Student: The target is a BACON domain-containing protein: MKKLLCSILVGLAALSVTGCDDDEVKTPDFAVSTAQWTFSQQEGMQRMIVSAPGAWTLTGIPDWMTVTPAEAAGPCEITMTYTTNETGAPRKATLTVTCGNETRTIGVEQETVVPESAAGKGRR

The starting minibinder is: QHRIFREGELTVEMIETARRGDTVSTEVFVYINGIQVRRPFGMVADKDFDKSFQIIVDYHRMHLEAARNQ

Predicted starting complex, target first:
């Protein structure tokens, strides 16, 4: 049972040292902090965490979104930006995060009308 | 639902702000030494609220430990 030493880090250049600690090293589970988003019609930005034990990539980004970063190693905070929905209809995408042979999905939908709901938020 | 984690300089707070069926809207506040460094929010399944909180906590704990070790 060898734990993979790539559980660290993140946002910094790649795998860093896991041997600095004599205690048991816990490998992060492969999971996403948020699995579903409903964005308001107006452009905006949201953040979430991708947790992963190793290198991962994020695909399925529609042309009305940007996700940064779309690849990393280990747990990482990602920023998703989206443009104003001028299509006249709700628009959807499924983002897929792949780590090794496993995948997780993040559903995104952007409304066509600006709601005054609790889910609506004005980022700044 | 409401969860708070405090350890050393880190505080993570996650609050349910609305509920729609089996899905809850959340606001998350992350503080380092009392200074807010993040305010993510989004939706999770109600059953996954605690897992989401733990993922956010673990990420920031790990980030702070990495920063200390340089």
């Amino acid at each position: 049972m060898k734990k993979l030493l790539c559980s660290i880090l993140v946002g910094l250049a790649a795998l860093s040292v896991t041997g600095c600690d004599d205690d048991e090293v816990k490998t992060p589970d492969f999971a996403v902090s948020t699995a579903q988003w409903t964005f308001s019609q107006q452009e905006g930005m949201q953040r979430m965490i991708v947790s992963a034990p190793g290198a991962w990539t994020l695909t399925g980004i529609p042309d009305w979104m940007t996700v940064t970063p779309a690849e990393a190693a280990g747990p990482c905070e990602i920023t998703m930006t989206y443009t104003t929905n001028e299509t006249g209809a709700p628009r959807k995408a499924t983002l897929t995060v792949t780590c090794g042979n496993e995948t997780r999905t993040i559903g995104v939908e952007q409304e066509t009308v600006v709601p005054e709901s609790a889910a609506g938020k004005g980022r700044r | 639902q409401h969860r708070i984690f405090r350890e050393g300089e880190l505080t993570v707070e996650m609050i349910e702000t609305a509920r729609r069926g089996d899905t809850v809207s959340t606001e998350v506040f992350v503080y380092i030494n009392g200074i807010q460094v993040r305010r993510p929010f989004g939706m999770v399944a109600d059953k996954d609220f605690d897992k989401s909180f733990q993922i956010i906590v673990d990420y920031h704990r790990m980030h702070l430990e990495a920063a200390r070790n340089q």

Tutor: Every structure and binding outcome here is a computational prediction, not a measurement.

Student: Should I prioritize F41Q when choosing binders to make? Phe41, on the binder's fourth strand, rests against target Gln46.

Tutor: Yes, predicted binding rises sharply. Gln41 only grazes target Trp37, the binder shifts, and some packing elsewhere disappears, so the contacts don't explain the gain. This mutant becomes the parent, the design to build on and compare against.

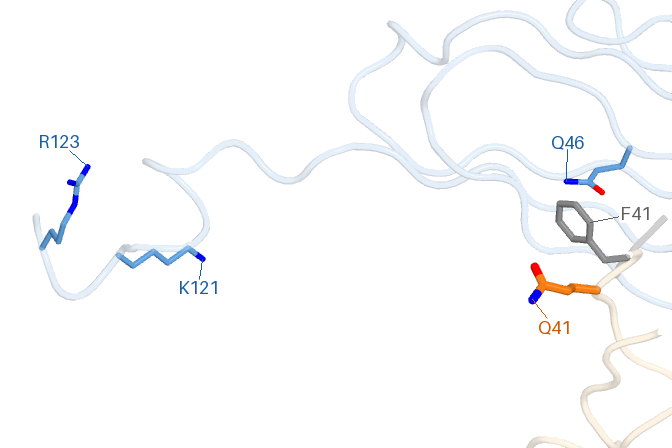
F41Q, with the old side chain gray, the new one orange, and target Gln46, Lys121 and Arg123 blue. Dashes in these pictures mark polar contacts in a single prediction; only those that persist from model to model count as bonds in the text.

Student: Is R38Y/Y59R a weaker or stronger partner? Binder Arg38 lies against target Arg47 and salt-bridges Glu77. Tyr59, on the binder's helix, covers target Ile49, Pro75, Cys76 and Glu77.

Tutor: Much weaker, by prediction. Tyr38 hydrogen-bonds to the backbone of target Arg47, while Arg59 takes over the salt bridge but leaves target Pro75 and Cys76. Lost aromatic packing may hurt, though either swap could be responsible.

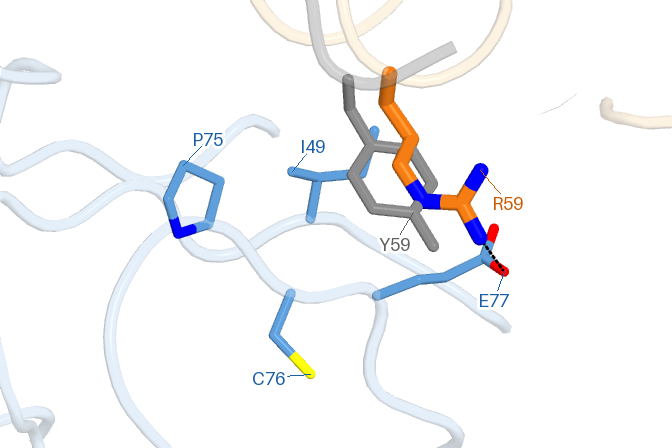
Y59R beside target Ile49, Pro75, Cys76 and Glu77.

Student: True or false: I55S/Y59L strengthens binding. Ile55, a helical turn from Tyr59, touches target Ala31, Ile49 and Ser51.

Tutor: False; modelled binding gets far weaker. The binder can't be placed reliably, perhaps because shrinking both side chains removes too much nonpolar surface.

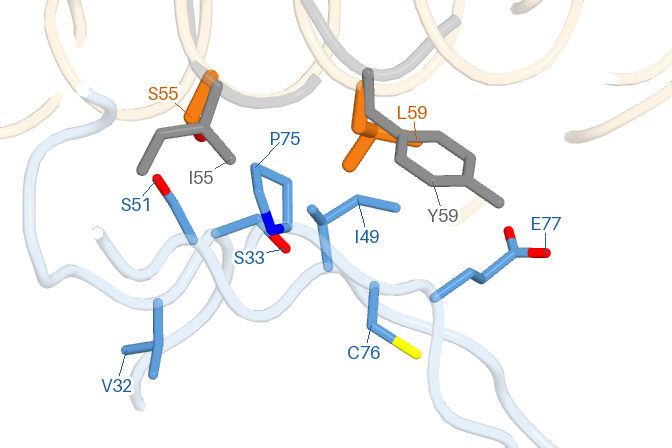
I55S/Y59L laid onto the parent's pose, near target Ser33, Ile49, Ser51 and Pro75.

Student: Is the binder worse after Q41Y/M43E? Gln41 skims target Trp37. Binder Met43 contacts target Gln36 and Trp37, and its backbone hydrogen-bonds to those of Ala35 and Gln36.

Tutor: Yes, it is predicted to bind far worse. In a shifted pose, Tyr41 reaches target Arg47 and Met48, but Glu43 keeps only glancing contacts. Losing the backbone pairing is a plausible cause, though the swaps aren't separated.

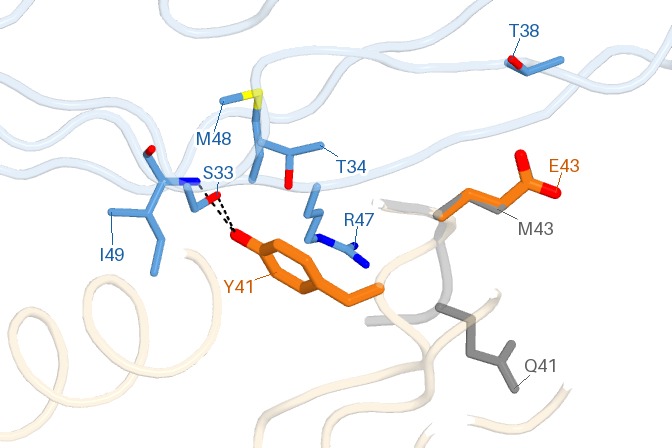
Q41Y/M43E with the parent overlaid, near target Thr34, Thr38, Arg47 and Met48.

Student: Should I prioritize Y59F, which removes the hydroxyl from the ring covering target Ile49 and Pro75 through Glu77?

Tutor: No, expected binding falls. Phe59 touches the same residues, while binder Lys51 loses target Ala31. The hydroxyl seems useful, although no specific hydrogen bond accounts for it.

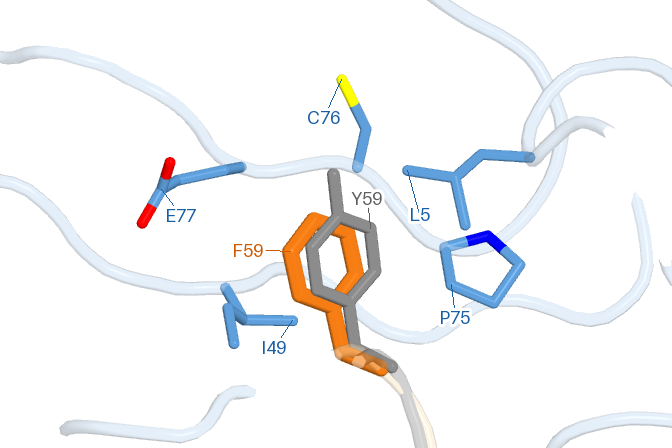
Y59F with the parent overlaid, beside target Ile49, Pro75, Cys76 and Glu77.

Student: Is F5I/Y59H weaker or stronger? It alters that ring along with Phe5, a first-strand binder residue with no lasting target contact.

Tutor: Much weaker, the prediction says. Ile5 also stays off the target, and His59 keeps target Ile49 and Glu77 but loses Pro75 and Cys76. A smaller, more polar ring may cover this patch poorly, though F5I could contribute.

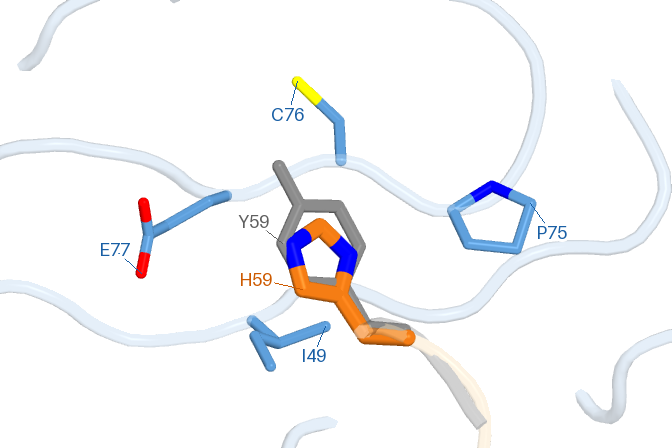
Y59H beside target Ile49, Pro75, Cys76 and Glu77.

Student: True or false: P40Y/Y59F strengthens binding. Binder Pro40 just brushes target Trp37 and Arg47.

Tutor: False; computed binding is essentially unchanged, and the parent stays. The pose moves, and Tyr40 lies across target Arg47, Met48, Ile49 and Glu77, hydrogen-bonding to the last. Since Y59F alone is unfavorable, Tyr40 probably offsets its cost.

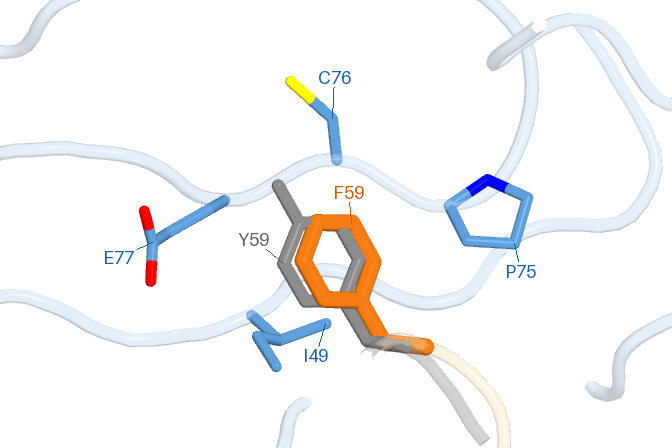
The Y59F swap of P40Y/Y59F, with target Ile49, Pro75, Cys76 and Glu77.

Student: Is E7R/Y59F worse than the parent? Unlike Tyr59, binder Glu7 has no regular target partner.

Tutor: Yes, its predicted binding is worse. Arg7 finds no partner either, and Phe59 keeps the ring's contacts. This resembles Y59F alone, so the charge reversal apparently offers no rescue.

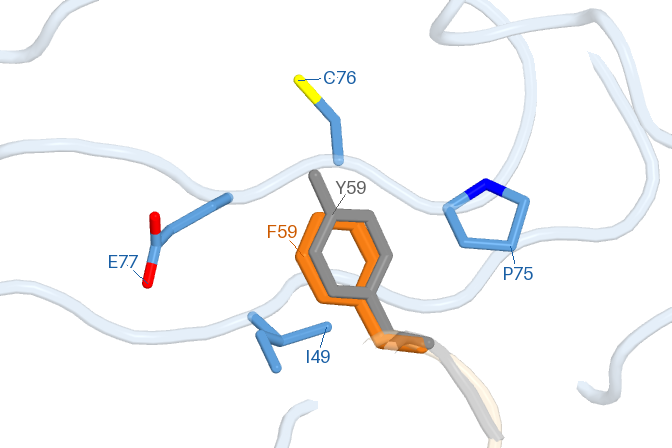
The Y59F swap of E7R/Y59F, parent overlaid, with target Ile49, Pro75, Cys76 and Glu77.

Student: Does R38G deserve priority? Arg38 pairs with target Glu77 but also sits against the similarly charged target Arg47.

Tutor: No, modelled binding falls steeply. Gly38 holds no target contact and the binder moves. Any relief from repulsion is probably outweighed by losing the Glu77 link, and glycine may loosen the strand.

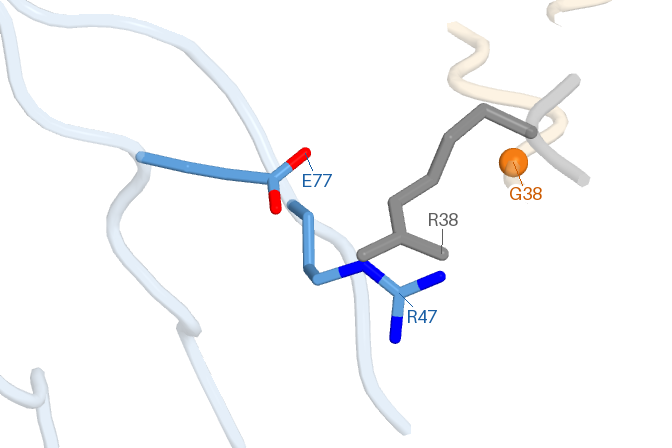
R38G beside target Arg47 and Glu77.

Student: Is I4M/R38M a weaker or stronger partner? It replaces that same arginine, plus binder Ile4, which lacks consistent target contact.

Tutor: Far weaker, as computed. Met4 stays uninvolved, while Met38 settles on target Met48 and Ile49 in an altered pose. Nonpolar packing may be a poor substitute for a polar link to Glu77, though I4M could also matter.

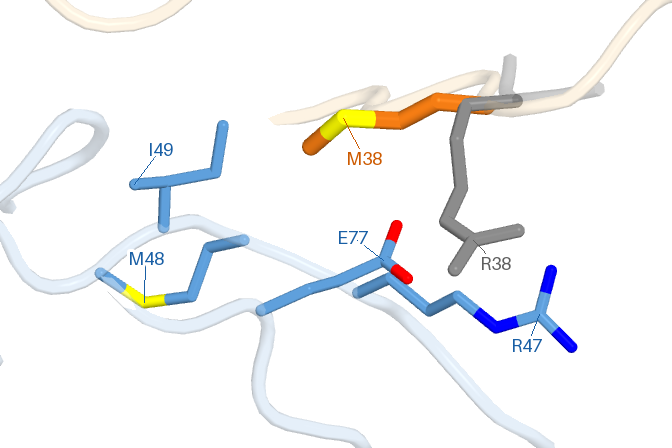
R38M with the parent overlaid, near target Arg47, Met48, Ile49 and Glu77.

Student: True or false: R38Y/M43Q strengthens binding. It changes the salt-bridging arginine and the methionine on target Gln36 and Trp37.

Tutor: False; predicted binding drops greatly. Tyr38 hydrogen-bonds to target Arg47's backbone and touches Glu77 without pairing charges. Gln43 keeps the backbone bonds but loses target Trp37. Either loss might outweigh the packing that the helix gains.

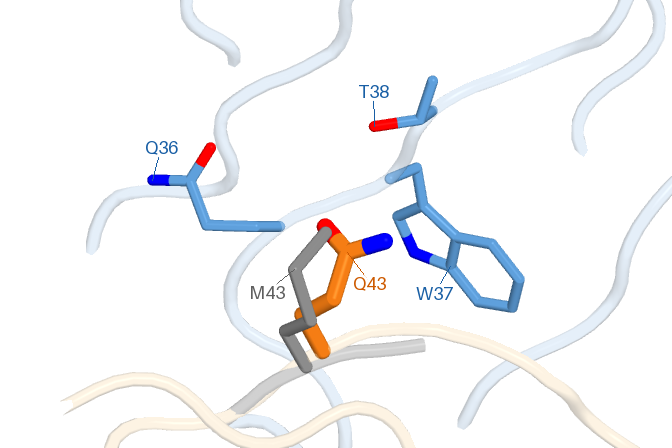
M43Q beside target Gln36, Trp37 and Thr38.

Student: Is the binder worse after I55L? Ile55 sits against target Ala31, Ile49 and Ser51.

Tutor: Yes, it is expected to bind worse. Leu55 keeps those neighbors and adds target Val32 and Ser33. Isoleucine's branching may simply fit better; touching more residues needn't mean a closer fit.

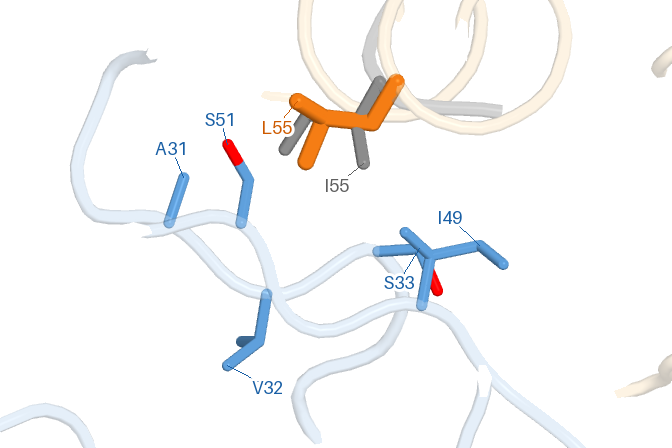
I55L among target Ala31, Val32, Ser33, Ile49 and Ser51.

Student: Should I prioritize R6W/E7A? Neither binder Arg6 nor Glu7 consistently meets the target.

Tutor: No, computed binding falls a long way. The replacements make no lasting contact either, yet the pose changes. The contacts don't explain the drop; an effect on the binder's fold is possible.

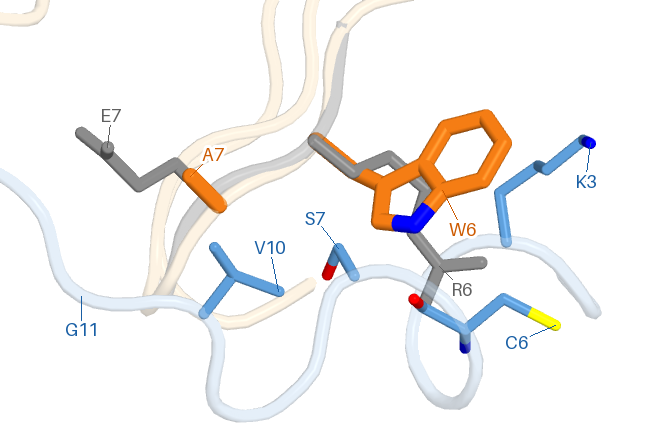
R6W/E7A with the parent overlaid, showing target Lys3, Cys6, Ser7, Val10 and Gly11.

Student: Is R38N/I56F weaker or stronger? Arg38 meets target Arg47 and Glu77, and Ile56, on the binder's helix, touches target Ser33 and Ile49.

Tutor: Stronger, by prediction, so it becomes the parent. Asn38 hydrogen-bonds to Glu77 and touches Arg47, while Phe56 keeps isoleucine's partners. Binder Val37 and Gln41 gain backbone hydrogen bonds to target Arg47 and Gln46, respectively, and binder Pro40 settles on target Trp37. Asparagine may preserve the polar link without repulsion, or the larger ring may pack better; neither swap is tested alone.

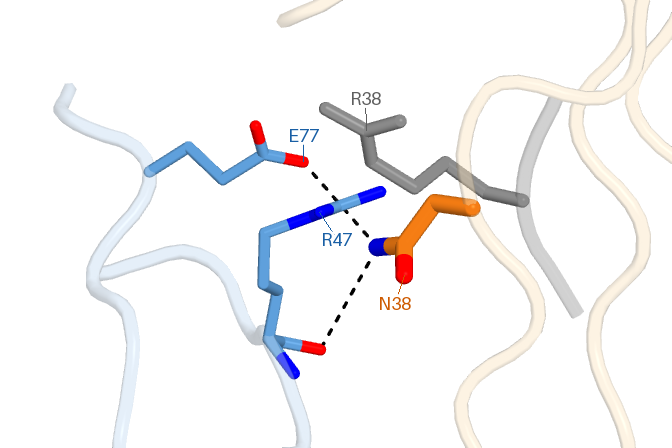
R38N beside target Arg47 and Glu77.

Student: True or false: K51S strengthens binding. Lys51, on the binder's helix, now only grazes target Ala31.

Tutor: False; modelled binding gets much weaker. Ser51 has no stable target contact, and binder Pro40 comes off target Trp37. These small changes hardly explain so large a drop.

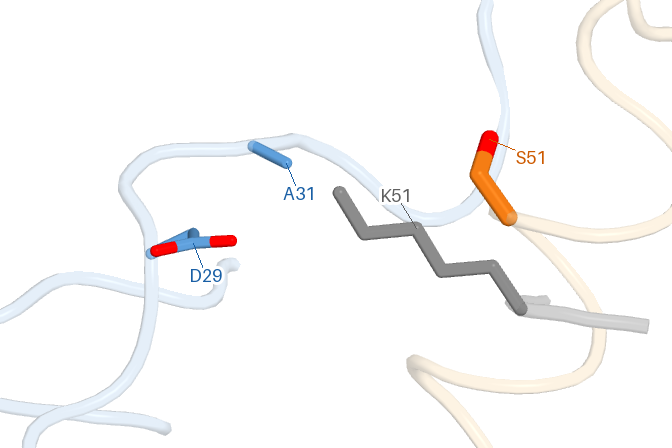
K51S near target Asp29 and Ala31.

Student: Is T26F worse than the parent? Thr26, on the binder's third strand, doesn't regularly touch the target.

Tutor: Yes, far worse in the prediction. Phe26 skims target Ser33 and Thr34, the binder shifts, and contacts with target Arg47 and Trp37 are lost. The bulky ring may push the fourth strand out of position.

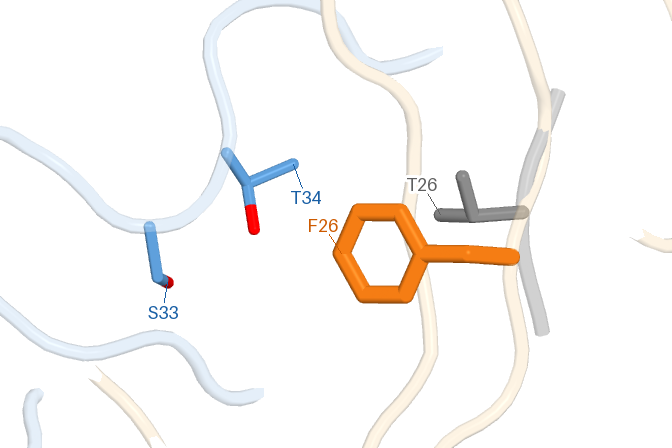
T26F near target Ser33 and Thr34.

Student: Should I prioritize M43Q/S52D? Met43 now lies along target Gln36, Trp37 and Thr38, and binder Ser52 hydrogen-bonds to target Ser33's backbone.

Tutor: No, predicted binding falls sharply, and no dependable pose emerges. Aspartate ordinarily can't donate a side-chain hydrogen bond as serine can, and glutamine is more polar than methionine, so either could be at fault.

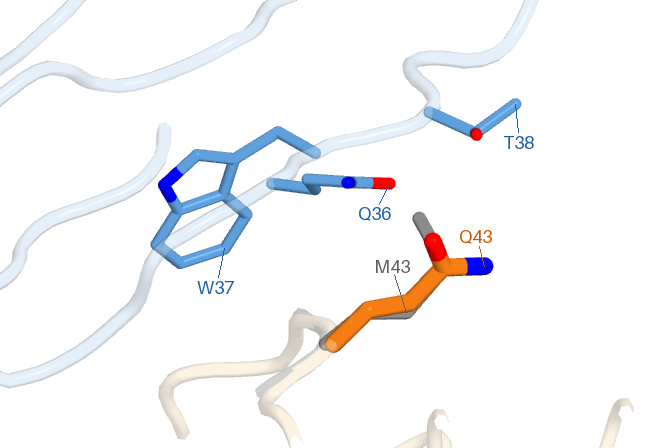
M43Q laid onto the parent's pose, with target Gln36, Trp37 and Thr38.

Student: Is P40Y/H63R a weaker or stronger partner? Pro40 rests on target Trp37, while binder His63 has no persistent target contact.

Tutor: Stronger, as modelled, and both swaps are kept. Tyr40 spans target Arg47, Met48, Ile49 and Glu77 and hydrogen-bonds to Glu77; Arg63 finds no partner. Binder Val37 and Gln41 lose their backbone bonds, and Asn38 leaves target Arg47. The earlier P40Y/Y59F mutant suggests Tyr40 helps, but Arg63's share is unknown.

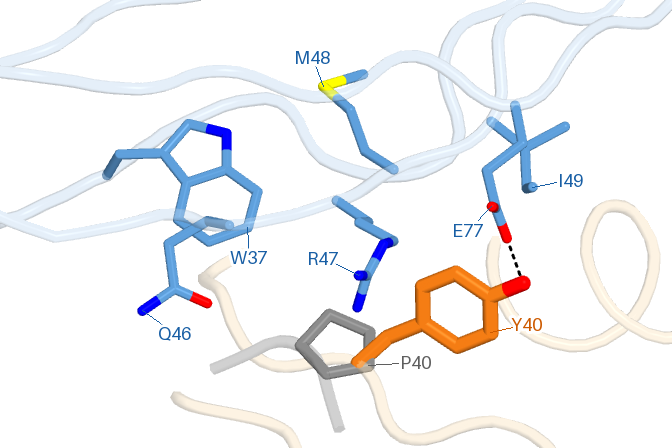
P40Y among target Trp37, Gln46, Arg47, Met48, Ile49 and Glu77.

Student: Which design ranks highest overall?

Tutor: R38N/P40Y/F41Q/I56F/H63R, which has a confidently modelled interface and is predicted to bind far better than the start. Its sequence is: QHRIFREGELTVEMIETARRGDTVSTEVFVYINGIQVNRYQGMVADKDFDKSFQIFVDYHRMRLEAARNQ

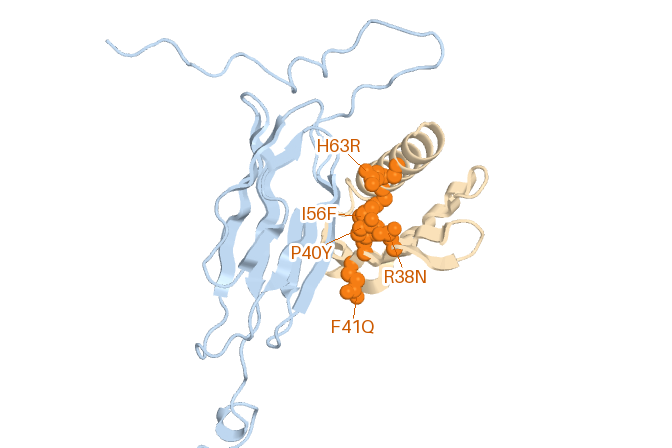
The final complex, with the target pale blue, the binder pale orange, and side chains that differ from the start as orange spheres.

Student: What does this target want from a binder?

Tutor: The predictions favor a strand and a helix working together. On the binder's strand, Met43 pairs its backbone with target Ala35 and Gln36 and lays a nonpolar side chain along Trp37. Aromatic Tyr40 covers target Arg47 through Ile49, and polar Gln41 hydrogen-bonds to target Gln46. A polar link to target Glu77, from binder position 38 or 40, recurs in every parent.

On the helix, they favor a hydrophobic cluster of Ile55, Phe56 and Tyr59 around target Ile49, with isoleucine's shape and tyrosine's hydroxyl preserved. Binder Ser52 bonds to target Ser33's backbone, and binder Met62 rests on target Pro75.

They disfavor glycine at binder position 38, serine at 51 and phenylalanine at 26. Paired swaps also caution against tyrosine or methionine at 38, polar replacements for Met43, and assuming that residues outside the interface are free to change.